# Fitting a nanobody to a helical patch on dihydrofolate reductase

The surface this nanobody covers on *Lapidilactobacillus concavus* dihydrofolate reductase centers on a helix that mixes hydrophobic and charged side chains. A neighboring helix and loops from both ends of the chain complete the patch.

The target sequence: MDETMLSYIWAEDRTGVIGDRGRLPWHLPTEMHHFTVLTTGHPIIMGARTFRSFPKGPLPNRRNLVLTHQPAHLLGQGIEVIHDVESIYRMIDAEPAEEFFVIGGNSLFESLLPLVDKLYQTQIDHDYRGDVRMIPIPWNQFELVRQRQLPADGQTPALTFNEYRRIKGKSKVEL

The starting nanobody: QVQLVESGGGLVQPGRSLRLSCAASGYRKIFLYMAWYRQAPGKQRELVASIAVLGSTDYADSVKGRFTISRDNGKNTVYLQMNSLKPEDTAVYYCNVGVGRYWGQGTQVTVSS

All structures here are modeled, so read every effect on binding as a prediction, not a measurement. Residues are numbered sequentially along each chain, with no antibody numbering scheme.

The nanobody's binding loops, CDR1, CDR2 and CDR3, all meet the target helix bearing E86, Y89, R90, I92, D93 and A94. Each mutant is made from and compared with the baseline, the best design so far.

## CDR3 and CDR1 along the central helix

What does V99Y do in CDR3, where the valine rests against the target's R90, D93 and A94? Predicted binding is about the same, and the baseline stays. The tyrosine reaches target E86 and Y89 but leaves A94, while binder Y33 loses its contact with target R90. The gains and losses may cancel.

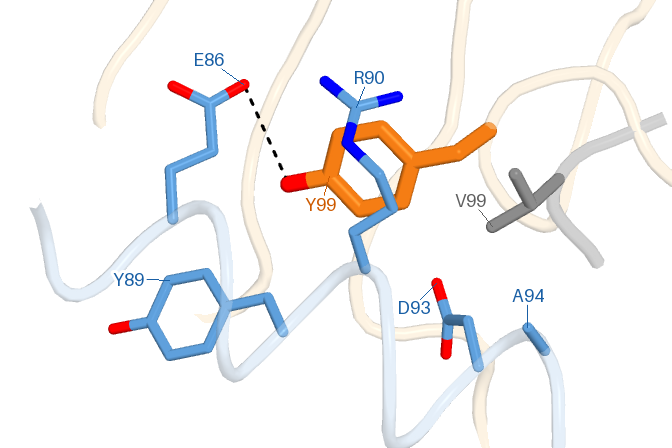
V99Y, with the old side chain in gray, the new one in orange, and target residues E86, Y89, R90, D93 and A94 in blue. Throughout, dashed lines are the polar contacts of just the one model drawn; the text counts only contacts that most of the models share.

How does CDR1 take R28S, F31L and L32D? R28 forms a salt bridge with target E3, F31 grazes target D93, and L32 nestles among the target's Y89, I92, D93 and L115. The mutant is predicted to bind far worse, with no reliable placement on the target. A charge in the largely hydrophobic site of L32 is a plausible cause, though the substitutions cannot be separated.

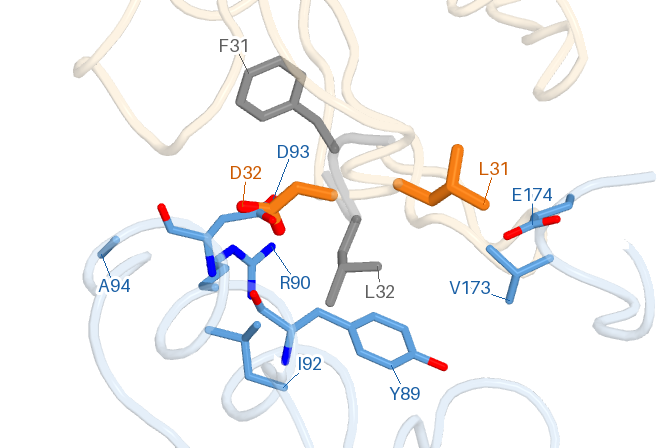
L32D and F31L, overlaid on the baseline pose near target Y89, I92 and D93.

What about Y27W, I30D and F31T? I30 lies against target V173, while Y27 and F31 only brush target P96 and D93, respectively. This mutant comes out far behind in the prediction. Its position is too uncertain to read contacts from, but aspartate may be a poor neighbor for the target's V173 and its many acidic residues.

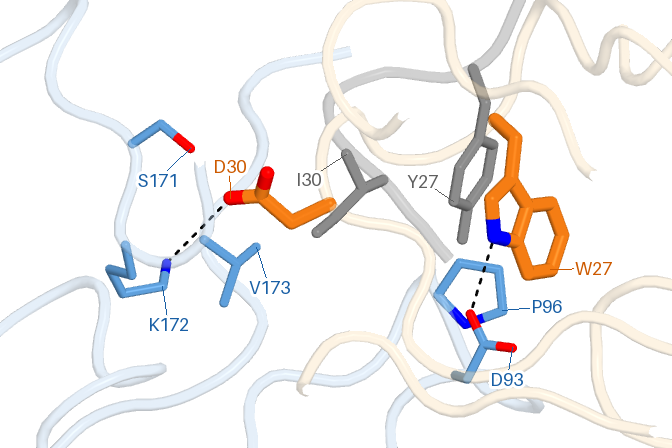
Y27W and I30D beside target D93, P96, K172 and V173.

What happens with R28A, Y33Q and R101M? R28 pairs with target E3, Y33 hydrogen-bonds to target R90, and R101 in CDR3 hydrogen-bonds to the target backbone at D93 and A94. The combination underperforms heavily in silico and yields no dependable complex. Neither alanine nor methionine can reproduce arginine's polar contacts, so several attachments probably go at once.

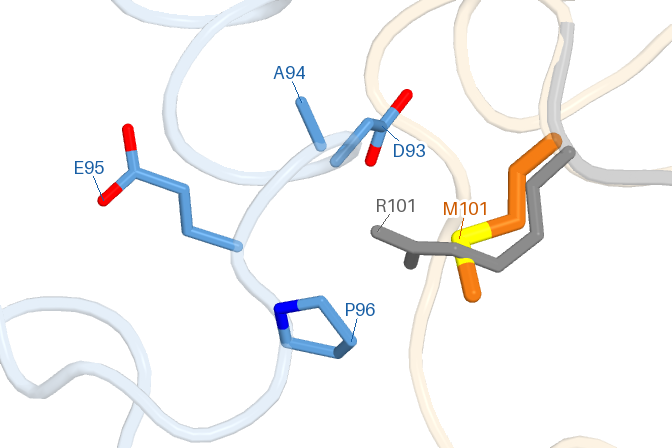
R101M, placed in the baseline pose beside target D93, A94, E95 and P96.

How do K29E, F31L and L32G fare? K29 forms a salt bridge with target D117, F31 skims target D93, and L32 fills the space beside target Y89 and I92. Predicted binding is much weaker, and no convincing pose emerges. Glutamate could repel target D117, and glycine would leave the leucine's space empty.

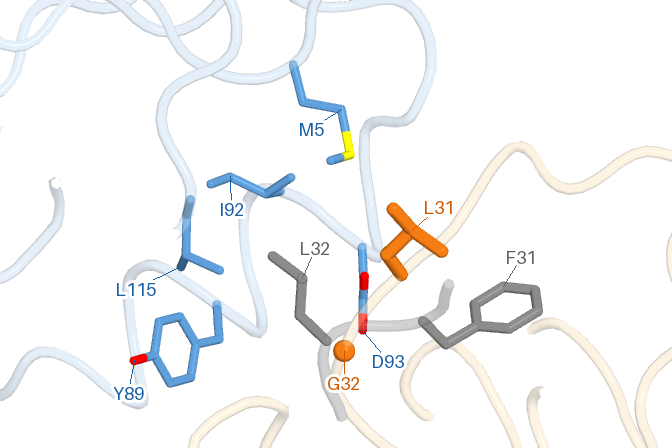
L32G and F31L in the baseline pose, among target M5, Y89, I92, D93 and L115.

## Around the target's Y89, E86 and D117

What comes of I30P and Y33I in CDR1 with A52M in CDR2? The old residues touch the target's V173, R90 and Y89, respectively. The mutant is predicted to bind better and becomes the baseline.

P30 still touches target V173. I33 lies across target Y89 and R90 and keeps the backbone hydrogen bond to D93, while M52 spans target E86 and Y89. Fuller packing around that tyrosine may outweigh the lost hydrogen bonds to target R90 and E86, though no single substitution can take the credit.

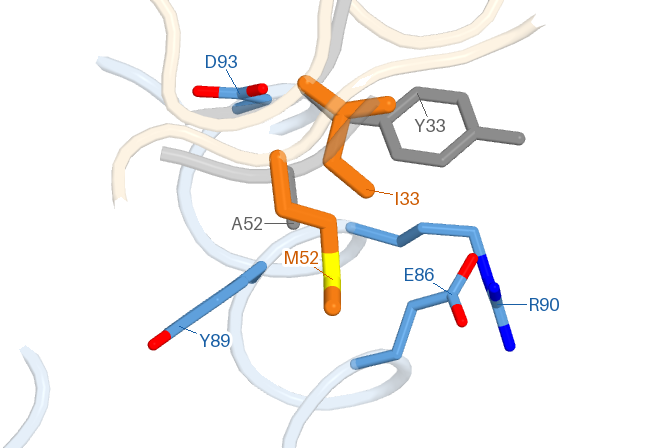
Y33I and A52M against target E86, Y89, R90 and D93.

Where do Y27H, I33R and R101F lead? Y27 and R101 both lean on target P96, R101 also bonds to the backbone of target A94, and I33 covers target Y89 and R90. The mutant falls far behind in the prediction, without a trustworthy pose. Arginine at 33 might be repelled by target R90, and phenylalanine's side chain cannot donate a hydrogen bond.

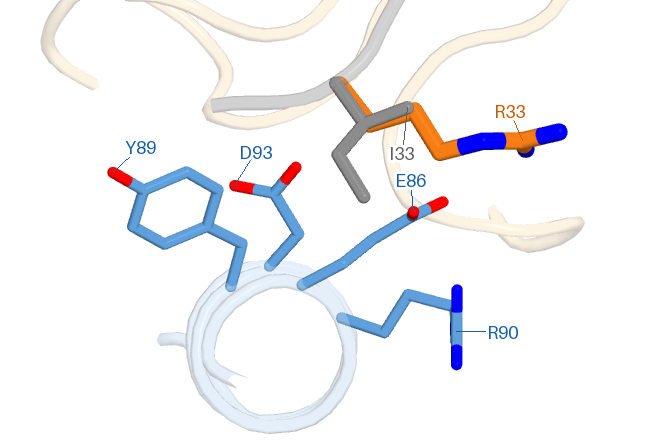
I33R, overlaid on the baseline pose with target E86, Y89, R90 and D93.

What does K29N do alone, given that the lysine touches target M5 and pairs with target D117? It is predicted to bind far more weakly. There is no reliable complex to inspect, but the short, neutral asparagine probably lacks the reach or charge that this acidic neighborhood favors.

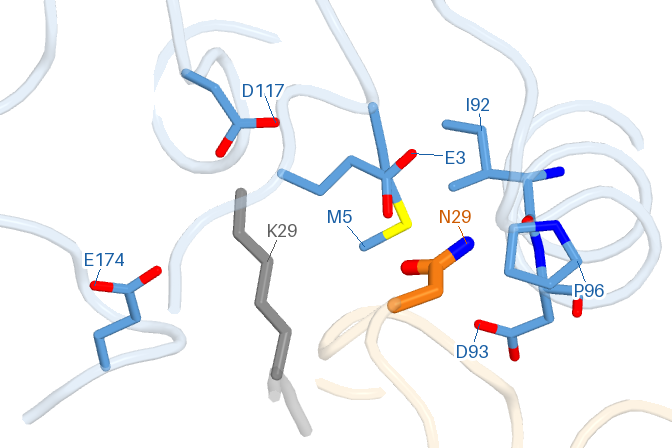
K29N, set in the baseline pose near target E3, M5, P96 and D117.

Does D58K matter, when this CDR2 aspartate has no consistent contact with the target? The mutant is predicted to bind more tightly and is carried forward as the baseline. K58 forms a salt bridge with target E86. As the substitution stands alone, replacing a like charge with an opposite one is the likely explanation.

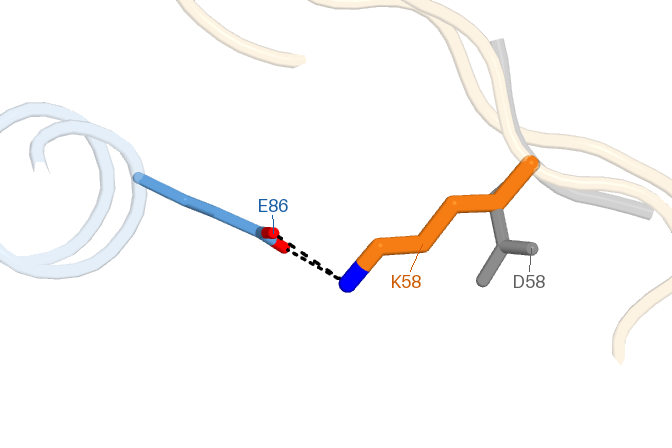
D58K next to target E86.

## CDR1 between the helix and the target's loops

What is the effect of Y27T, which removes a ring resting on target P96? It comes out about level in the prediction and is not kept. Threonine makes no lasting target contact, while binder K29 picks up one with target E3. The ring appears dispensable.

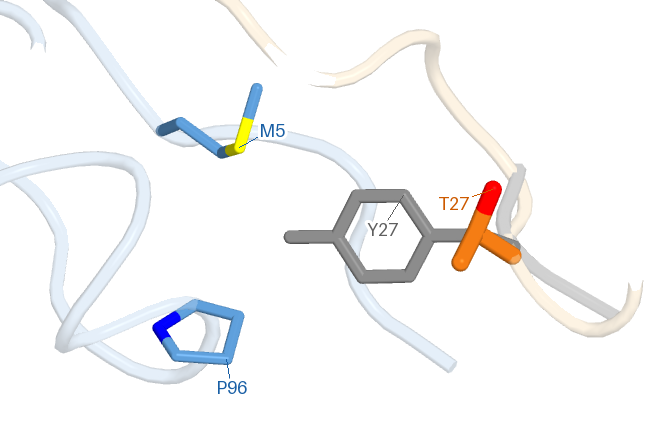
Y27T near target M5 and P96.

How do R28N, L32K and M52I work together? R28 pairs with target E3, L32 sits among target Y89, I92, D93 and L115, and M52 covers target E86 and Y89. The mutant underperforms by a wide margin in silico.

N28 hydrogen-bonds to target E3 and K32 keeps the leucine's neighbors, but I52 no longer reaches target E86. Keeping the same neighbors does not mean suiting them: partly burying a lysine among hydrophobic groups is probably costly, and the reduced packing at 52 may add to that.

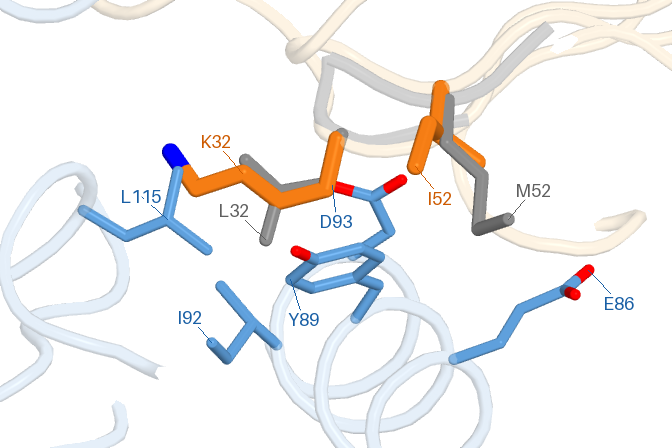
L32K and M52I with target E86, Y89, I92, D93 and L115.

What follows from R28K, P30M and V99A? R28 has its salt bridge to target E3, P30 touches target V173 and E174, and V99 meets target R90, D93 and A94. This mutant outperforms the baseline in silico and replaces it.

A99 keeps the valine's partners, while K28 and M30 make only glancing contacts. Binder K29 gives up target D117 and M5 to touch E3 and hydrogen-bond to the backbone of P96, and binder L32 gains target M5. This rearrangement may help, but the contacts do not clearly explain the gain.

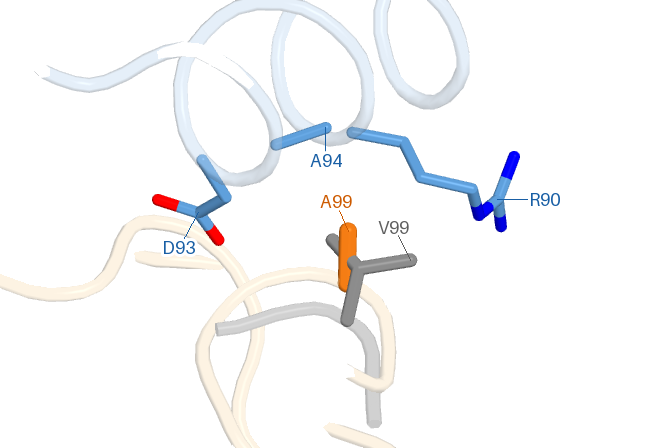
V99A against target R90, D93 and A94.

What does L32R do by itself, with the leucine now surrounded by target M5, Y89, I92 and D93? The mutant is predicted to bind much worse. Arginine keeps the backbone hydrogen bond to target D93 and touches target Y89, I92 and V173, but loses the packing against M5 and D93. Binder K29 also swings from target P96 back to D117. The site seems to need a hydrophobic side chain, which fits the mutants carrying aspartate, glycine or lysine here.

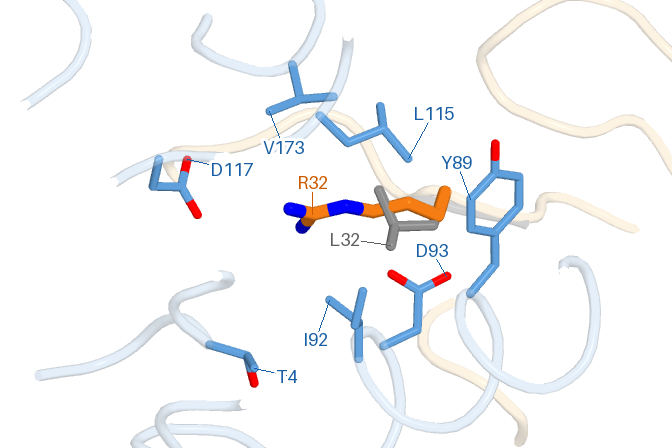
L32R among target Y89, I92, D93, L115, D117 and V173.

## The rim near the target's P96 and L115

What happens under K29L, K58S and R101S? K29 bonds to the target backbone at P96, K58 pairs with target E86, and R101 bonds to the target backbone at D93 and A94. Predicted binding is far weaker, and the nanobody has no well-defined placement. Removing three positive side chains from an interface with an acidic surface is a likely cause, though their shares are unknown.

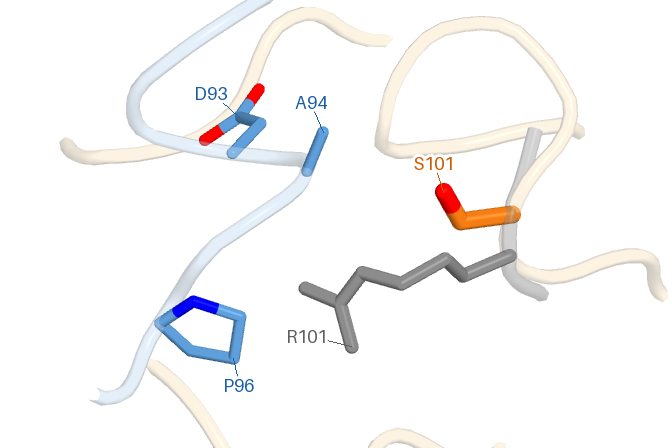
R101S, superimposed on the baseline pose by target D93, A94 and P96.

And M30R, where the methionine just grazes target D93 and K172? Predicted binding is essentially unchanged, so M30 stays. Arginine forms a salt bridge with target D117, bonds to the backbone of target L115 and touches target V173. Meanwhile binder L32 loses target M5 and binder V53 loses target Y89, which may offset the new contacts.

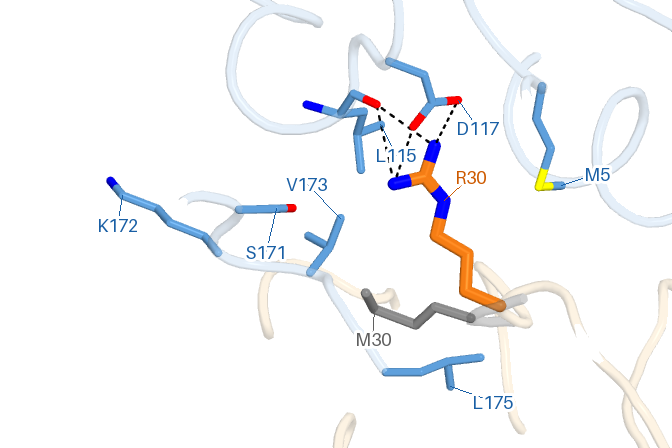
M30R with target L115, D117, K172 and V173.

How do K29R, I33L and V53P compare with the baseline? K29 contacts target E3 and P96, I33 lies along target E86, Y89 and R90, and V53 in CDR2 touches target Y89 and L115. The mutant comes out behind in the prediction.

L33 and P53 keep the same partners, while R29 lies against target M5 and P96 and bonds to the backbone of target I92. CDR3 loses some packing on target D93 and A94, so a small shift across the interface may be responsible.

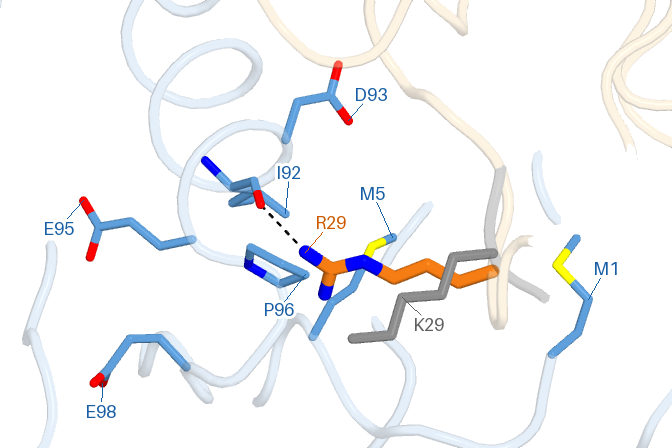
K29R near target M5, I92, D93 and P96.

## The interface as a whole

The best design carries R28K, I30M, Y33I, A52M, D58K and V99A relative to the starting nanobody, and is predicted to bind far better.

Its sequence: QVQLVESGGGLVQPGRSLRLSCAASGYKKMFLIMAWYRQAPGKQRELVASIMVLGSTKYADSVKGRFTISRDNGKNTVYLQMNSLKPEDTAVYYCNVGAGRYWGQGTQVTVSS

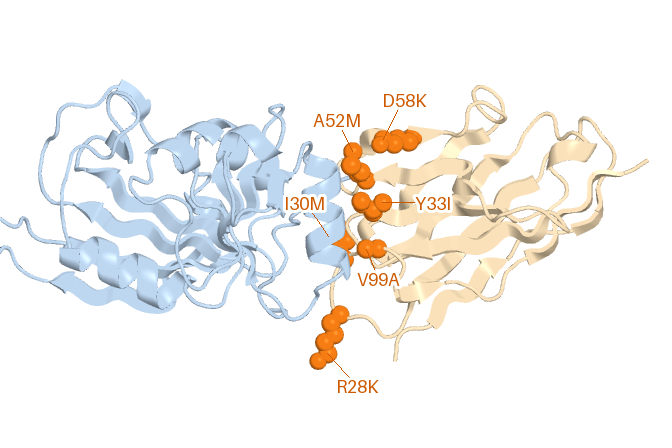
The final complex, with the target in pale blue, the binder in pale orange and side chains that differ from the start as orange spheres.

The predictions favor a hydrophobic center over the target's Y89 and I92. On the binder, that means leucine at 32, supported by I33, M52 and V53, with the backbone at 32 and 33 hydrogen-bonding to target D93.

Around that center, they favor long, positive side chains: K58 facing target E86, K29 near target E3 and P96, and R101 along the target backbone at D93 and A94. Single substitutions support the two lysines, whereas R101 changes only in combinations. Binder positions 27, 30 and 99 accept quite different side chains, and extra contacts there need not improve predicted binding.

The changes to avoid, by these predictions, are a charge or a gap at 32, a short or acidic residue at 29, and the loss of several positive charges from the rim at once.